The target is a PBS lyase HEAT domain protein repeat-containing protein from Cyanophyceae.

Target sequence: MTMKMTQKKPIVEQLTTWGKEGNTATIPQVEAFAYDDDERIRAACAVAFGEIIAQKTVNDEVKRAIEHLGVLTRDRAPLVRQCAVTALGKIRSEAVIPSLTQALQDPDLEIVATASAILQHYKTYSASPPQSSPQPLPANTTLKSQSHS

Starting minibinder: QDDDEFEEFIELLRYMYRSMANDGGYPPDLIEAFRRAFERMKRRVKKAKKKKKKKKKKKKKKRR

Backbone model:
């Protein structure tokens, strides 16, 4: 397998090919381009990571890609951040939760909305039941201050 | 060609969305959120393409 693609156009095509193949063994090769000067390359890396890890069993290589995606959610380019947040939504794993939670603090409201949608819909990552007890603890305020008016 | 680079990148974004939609393992609300993200990213790329084309026309003044 030959990985000597240093030209810009073949780099995007190569990243797309690695994403389509879905082989976690290529994650180290994708990460070689993840911090390229060109935001299109960085975005293509985020896309490739997402395609490779999509719905996979989490292992060390998948965790590594998730960590890179976490860094890319803080990229200066909104396009890269959006691609990275989207990619983190393609795998059901508690490993993505810290990065998605941090993305809720993003100054870009579109990034926040995407991260929120993923977290809300993926409540079952490793979320405990909110309240399994018959009644929530504050079902009855200790002091029933009614008629405060 | 600059136009080819923009179209190639749009195709990459389209592939990402279609891959998610075709897999069938994702919740419908999540697929919809990704569709919206793809449309926003496509608009940003088209806007950048238009701006670059406009700048190219203005900068057709070759440097002497």
């Amino acid at each position: 397998m030959t990985m000597k693609m240093t030209q810009k156009k073949p780099i995007v095509e190569q990243l797309t090919t690695w994403g389509k193949e879905g082989n976690t063994a290529t994650i180290p090769q994708v990460e070689a381009f993840a911090y390229d000067d060109d935001e299109r390359i960085r975005a293509a890396c985020a896309v490739a990571f997402g395609e490779i890890i999509a719905q996979k069993t989490v292992n060390d290589e998948v965790k590594r890609a998730i960590e890179h995606l976490g860094v890319l959610t803080r990229d200066r380019a909104p396009l890269v951040r959006q691609c990275a947040v989207t990619a983190l939504g393609k795998i059901r794993s508690e490993a993505v939760i810290p990065s998605l939670t941090q993305a809720l603090q993003d100054p870009d409201l579109e990034i926040v909305a995407t991260a929120s949608a993923i977290l809300q819909h993926y409540k079952t990552y490793s979320a405990s039941p909110p309240q399994s007890s018959p009644q929530p603890l504050p079902a009855n305020t200790t002091l029933k201050s009614q008629s405060h008016s | 060609q600059d136009d080819d680079e923009f179209e190639e990148f749009i195709e990459l974004l389209r592939y990402m969305y279609r891959s998610m939609a075709n897999d069938g393992g994702y919740p419908p609300d999540l697929i919809e959120a990704f569709r919206r993200a793809f449309e926003r990213m496509k608009r940003r790329v088209k806007k950048a393409k238009k701006k670059k084309k406009k700048k190219k026309k203005k900068k057709k003044k070759k440097r002497r």

All structures here are models, and the effects on binding are computed from them without experimental testing.

## Trial 1: K51R

K51R is predicted to be neutral. Neither side chain makes a steady target contact from this spot on the binder's second helix, and the positive charge is conserved. The starting design remains the baseline.

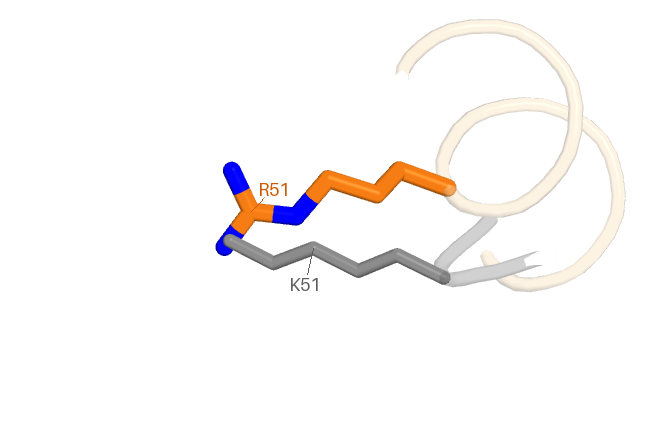
K51R, with no target residue near enough to draw; close-ups show the old side chain in gray, the new in orange and target residues in blue. Here and below, any dashes link polar atoms that lie close in one sampled model; some don't hold up in repeat predictions, and the text doesn't count them.

## Trial 2: K56E

Reversing a charge farther along that helix with K56E is expected to make little difference. Neither residue has a steady partner on the target, so lysine stays.

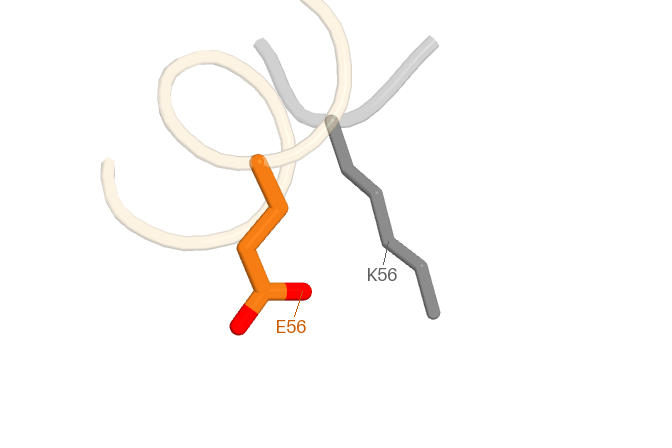
K56E, with no target residue close enough to show.

## Trial 3: R40T and K52R

Together, R40T and K52R give a large predicted gain and become the baseline. Both lie in the second helix. The smaller, uncharged T40 packs against target E110, as arginine did. Where K52 had no steady contact, R52 forms a salt bridge with target D38, though it also approaches the like-charged target R40.

The pose shifts too: binder E5, F6 and F9 pick up target P10, R40 and V12, respectively, while a few contacts are lost, including binder S19's hydrogen bond to target E51. This trial alone cannot divide the credit between the substitutions.

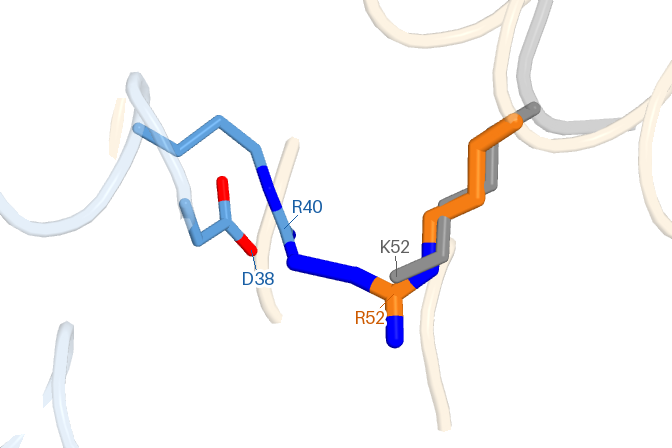
K52R with target D38 and R40, the old binder overlaid on the new pose.

## Trial 4: F6L

F6L is expected to hurt badly. In the first helix, F6 packs against target R40, whereas leucine makes no steady contact, and binder E5 and F9 lose target P10 and V12. The ring may supply the reach and flat surface needed to rest on arginine, so it stays.

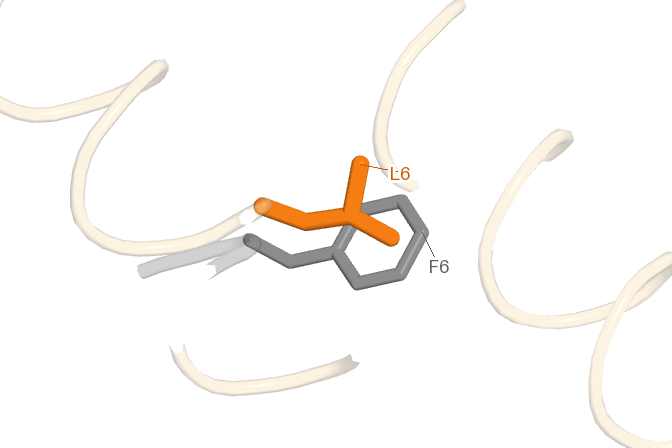
F6L, the old binder overlaid on the new pose, with no target residue in drawing range.

## Trial 5: L30I

L30I brings a large predicted loss and is dropped. Early in the second helix, L30 packs against target A117, I118 and H121. Isoleucine keeps A117 and H121 but loses I118. Since the two residues are equal in size and similarly hydrophobic, branching nearer the backbone probably fits this surface less well.

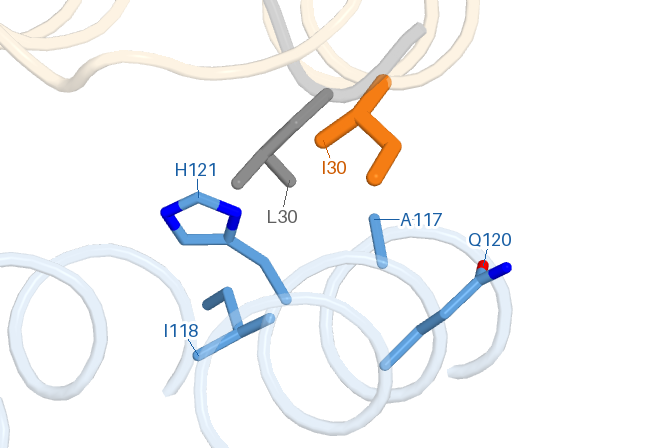
L30I with target A117, I118, Q120 and H121.

## Trial 6: L30V

At the same position, L30V is predicted to be strongly deleterious. Valine touches only target I118, and binder Y26 loses its hydrogen bond to the backbone of target G89. Leucine is retained: neither of these beta-branched residues seems able to span the whole patch.

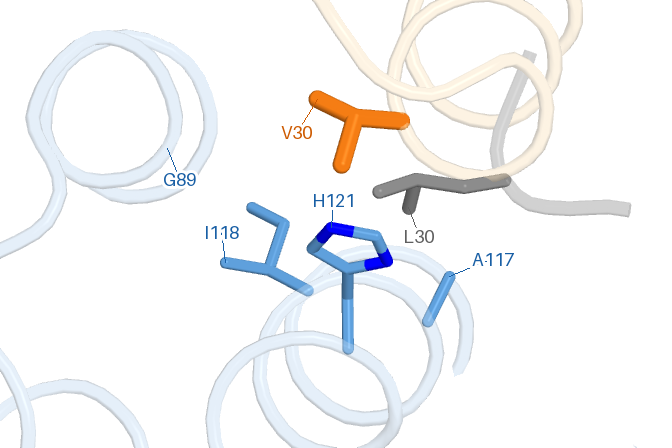
L30V with target G89, A117, I118 and H121.

## Trial 7: A37S

The predicted effect of A37S is negligible. In the second helix, A37 only grazes target Q82, T86 and T114, while serine hydrogen bonds to Q82 and T86. Those bonds may merely repay the cost of taking a hydroxyl out of water. The baseline keeps alanine.

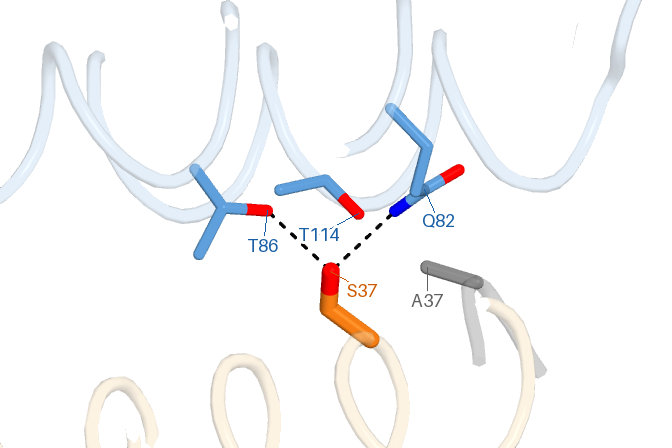
A37S with target Q82, T86 and T114.

## Trial 8: M20W and L30F

Combining M20W and L30F is expected to hurt considerably. In the first helix, M20 packs against target T86, G89 and K90, but tryptophan keeps only K90. F30 retains leucine's partners, while binder Y26 loses its bond to target G89. The extra bulk may disturb this region, though neither substitution can be singled out. Both are discarded.

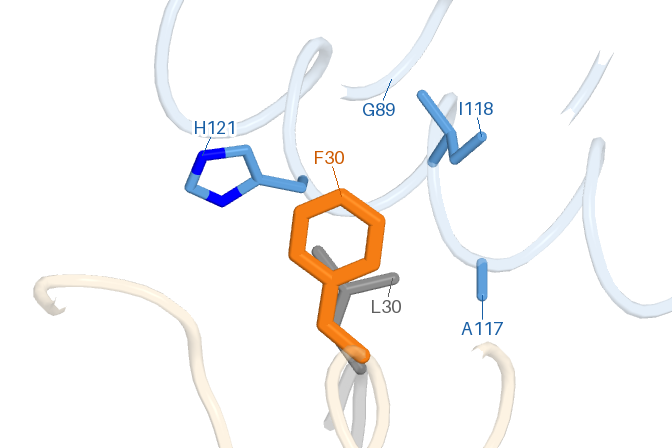
L30F with target G89, A117, I118 and H121.

## Trial 9: D23E and D29G

D23E with D29G is a predicted loss. At the end of the first helix, D23 forms a salt bridge with target R92, which the longer glutamate trades for a hydrogen bond to target Q55. Position 29 barely reaches target H121 either way, but glycine could loosen the second helix, and neighboring L30 loses target A117. Either substitution might be responsible, and neither is kept.

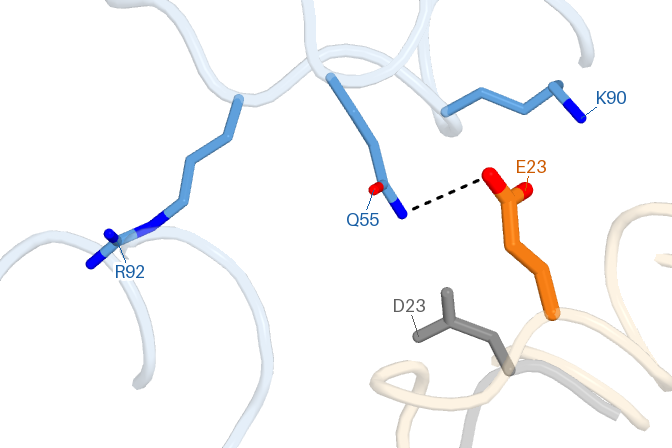
D23E with target Q55, K90 and R92.

## Trial 10: E8Y

E8Y is predicted to be highly deleterious and is not adopted. In the first helix, E8 sits near the like-charged target E13. Tyrosine removes that pairing, packs against target K9 and E13, and hydrogen bonds to E13. These contacts look favorable and do not explain the result.

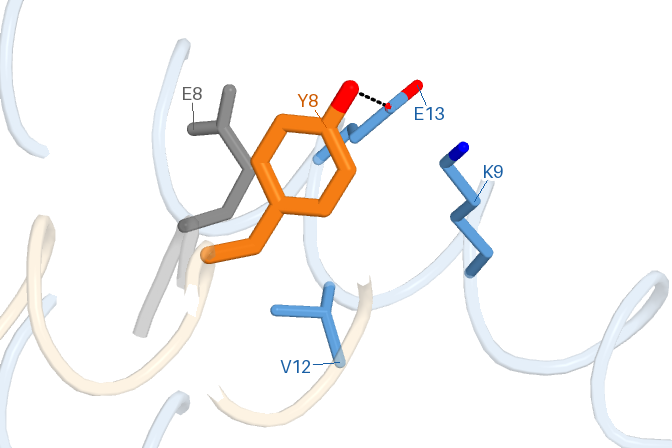
E8Y with target K9, V12 and E13.

## Trial 11: F9R and L12Y

F9R plus L12Y gives a large predicted loss, leaving the baseline unchanged. In the first helix, F9 packs against target V12, A43, A44 and L79, and L12 against target T16 and V47. The variant cannot be placed reliably, so its contacts are unknown. A charge on this largely nonpolar surface is a plausible problem, but tyrosine could also contribute.

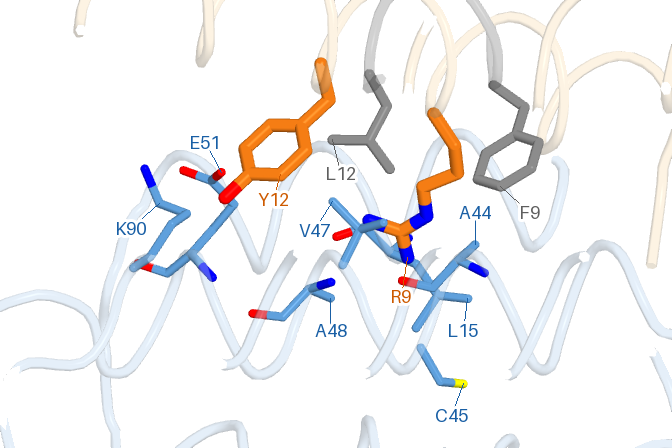
F9R and L12Y overlaid on the earlier pose, with target L15, A44, C45, V47, A48, E51 and K90.

## Trial 12: F9R and R44V

Pairing F9R with R44V is also expected to hurt severely, and both are dropped. The pose shifts, with R9 keeping only target L79. In the second helix, R44 packs against target P78 and L79 and forms a salt bridge with target D108; the short, uncharged valine holds none of these. Arginine at position 9 looks suspect again, but it is never tested alone.

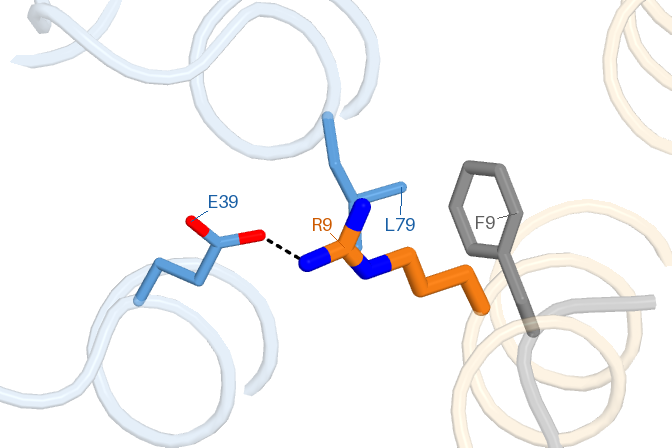
F9R with target E39 and L79, the old binder overlaid on the new pose.

## Trial 13: L12F

L12F is expected to help and joins the baseline. Phenylalanine keeps leucine's contacts with target T16 and V47 and extends to L15, A48 and E51, suggesting that the ring fills space left open between the target's helices. Nearby, binder E5 exchanges its salt bridge with target R40 for a hydrogen bond to the backbone of target V12.

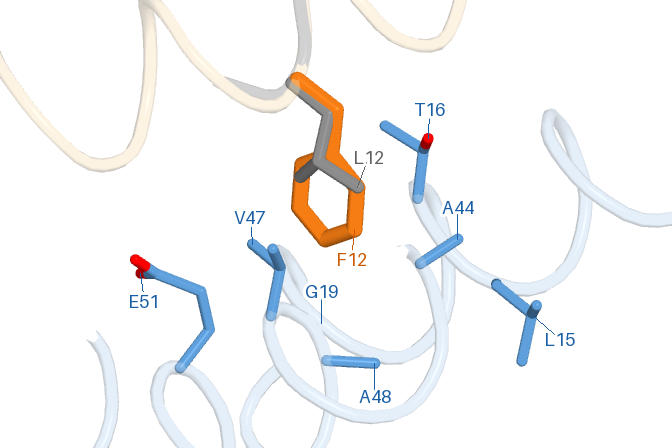
L12F with target L15, T16, G19, A44, V47, A48 and E51.

## Trial 14: E5V

With E5V, the predicted loss is large. Near the start of the first helix, E5 packs against target P10 and V12 and accepts the backbone hydrogen bond from V12. Valine's side chain cannot make that bond and lies against target K8, K9 and R40 instead. Glutamate stays, as it appears to anchor this end of the helix.

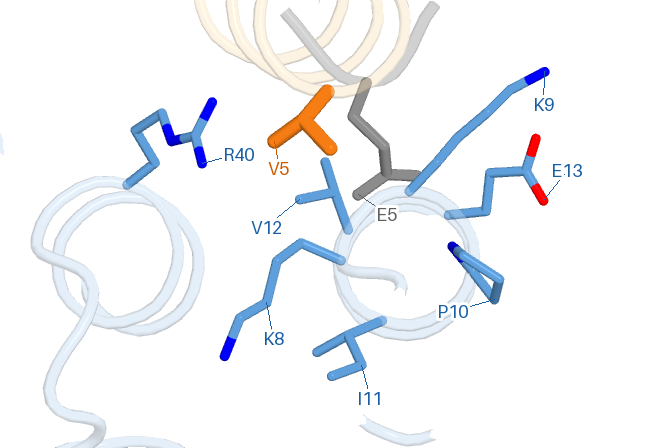
E5V with target K8, K9, P10, I11, V12, E13 and R40.

## Trial 15: F12Q and Y26N

F12Q and Y26N together are predicted to be very deleterious. Q12 hydrogen bonds to the backbone of target A44 but gives up the ring's contacts with L15, A48 and E51. In the binder's connecting loop, Y26 bonds to the backbone of target G89 and packs against target Y125, while the shorter asparagine has no steady contact. Losing either ring could matter, and the baseline keeps both.

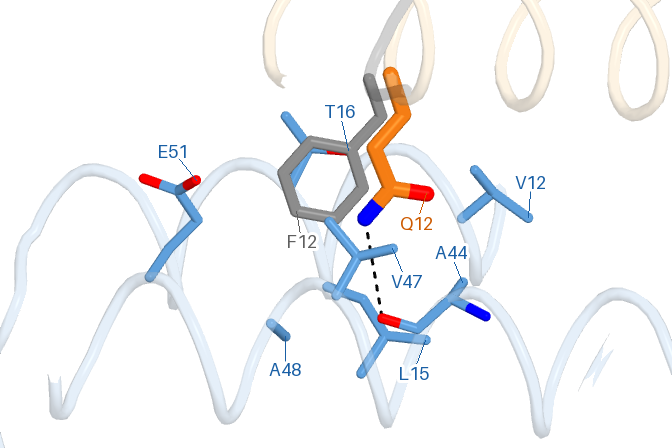
F12Q with target V12, L15, T16, A44, V47, A48 and E51.

## Trial 16: R52N

R52N is predicted to be neutral, so arginine stays. Asparagine loses both the salt bridge with target D38 and the unfavorable proximity to target R40, which may cancel out. This suggests that the predicted gain in trial 3 owes more to R40T, although that substitution is never tried alone.

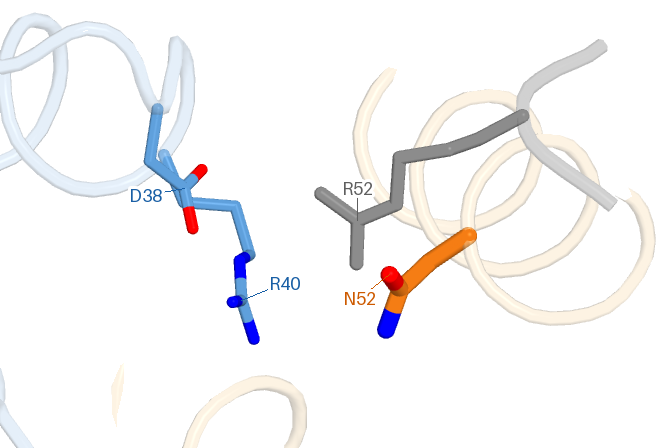
R52N with target D38 and R40.

## Trial 17: E5Q and D29L

The combination of E5Q and D29L is expected to hurt and is set aside. Q5 still packs against target P10 and V12, but its backbone partner moves from V12 to I11. L29 loses aspartate's marginal contact with target H121, and binder Y26 and L30 both lose target Y125. Each substitution removes a negative charge near the start of a helix, where it is often stabilizing, so either may contribute.

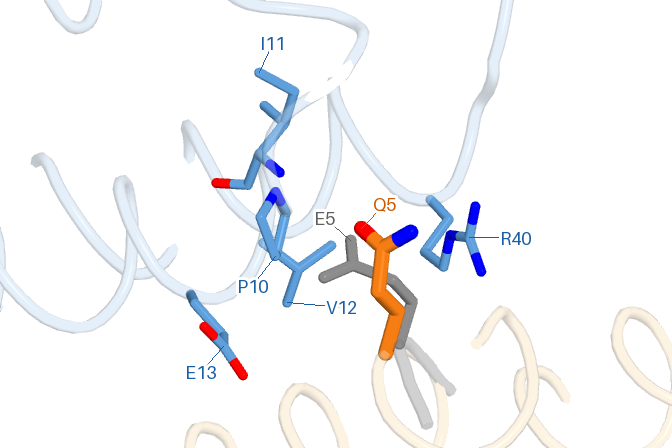
E5Q with target P10, I11, V12, E13 and R40.

## Trial 18: F9L

F9L yields a predicted gain and enters the baseline. Leucine keeps target R40, A43 and A44 while giving up V12, V47 and L79. Meanwhile, binder D2 gains a salt bridge with target R40, and binder E5 adds hydrogen bonds to the backbone of target I11 and E13. With F12 now a turn away, a smaller hydrophobic residue may let the helix settle better.

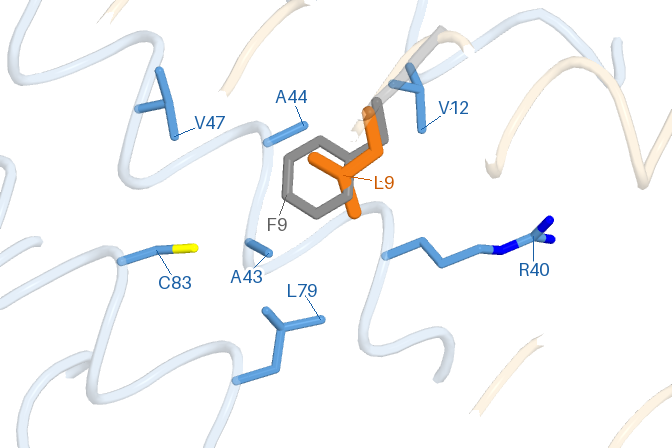
F9L with target V12, R40, A43, A44, V47, L79 and C83.

## Trial 19: M16Y

M16Y is predicted to be deleterious, and methionine stays. Midway along the first helix, M16 packs against target V47, T86, A87 and K90. Tyrosine keeps these, adds E51 and hydrogen bonds to the backbone of A87. However, binder F12 loses target E51 and binder M20 loses target G89, so the rigid ring may gain contacts at its neighbors' expense.

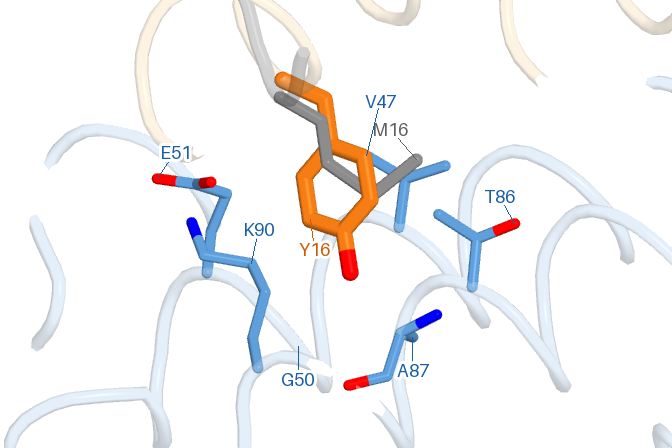
M16Y with target V47, G50, E51, T86, A87 and K90.

## The final design

The best design carries F9L, L12F, R40T and K52R. It has a confidently modeled interface and a large predicted gain over the start.

Final sequence: QDDDEFEELIEFLRYMYRSMANDGGYPPDLIEAFRRAFETMKRRVKKAKKKRKKKKKKKKKKRR

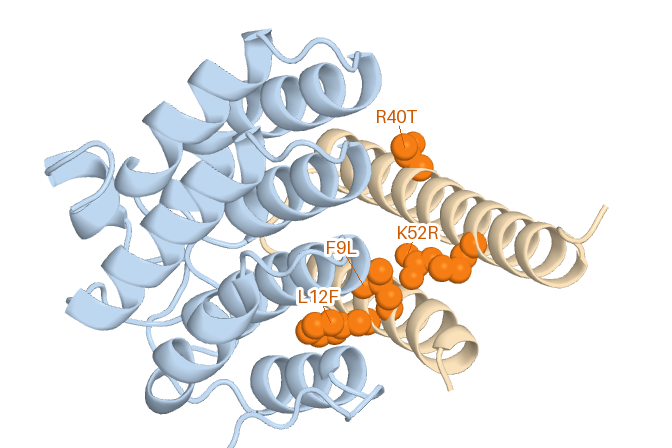
The final complex, with the target pale blue, the binder pale orange and the side chains that differ from the start as orange spheres.

## What this target wants

The predictions favor a hydrophobic face on the binder's first helix, sized position by position: phenylalanine at 6 against target R40, leucine at 9 against target A43 and A44, phenylalanine at 12 spanning target L15, T16, V47 and A48, and flexible methionine at 16 against target V47 through K90. On the second helix, they favor leucine at 30 against target A117, I118 and H121.

Polar support comes from binder E5 bonding to the target backbone around V12. The favored models also retain binder M20, Y26 at target G89, the salt bridges from D23 and R44 to target R92 and D108, and T40 beside target E110, though these positions change only in paired substitutions. Binder M41 packs against target L79 through T86 but is untested. Positions 37, 51, 52 and 56 tolerate the substitutions tried.

The predictions disfavor leucine at binder position 6, valine at 5, beta-branched residues at 30, tyrosine at 8 or 16, and probably arginine at 9. An added hydrogen bond or a longer set of contacts is not enough here, and a substitution is best judged together with what happens to its neighbors.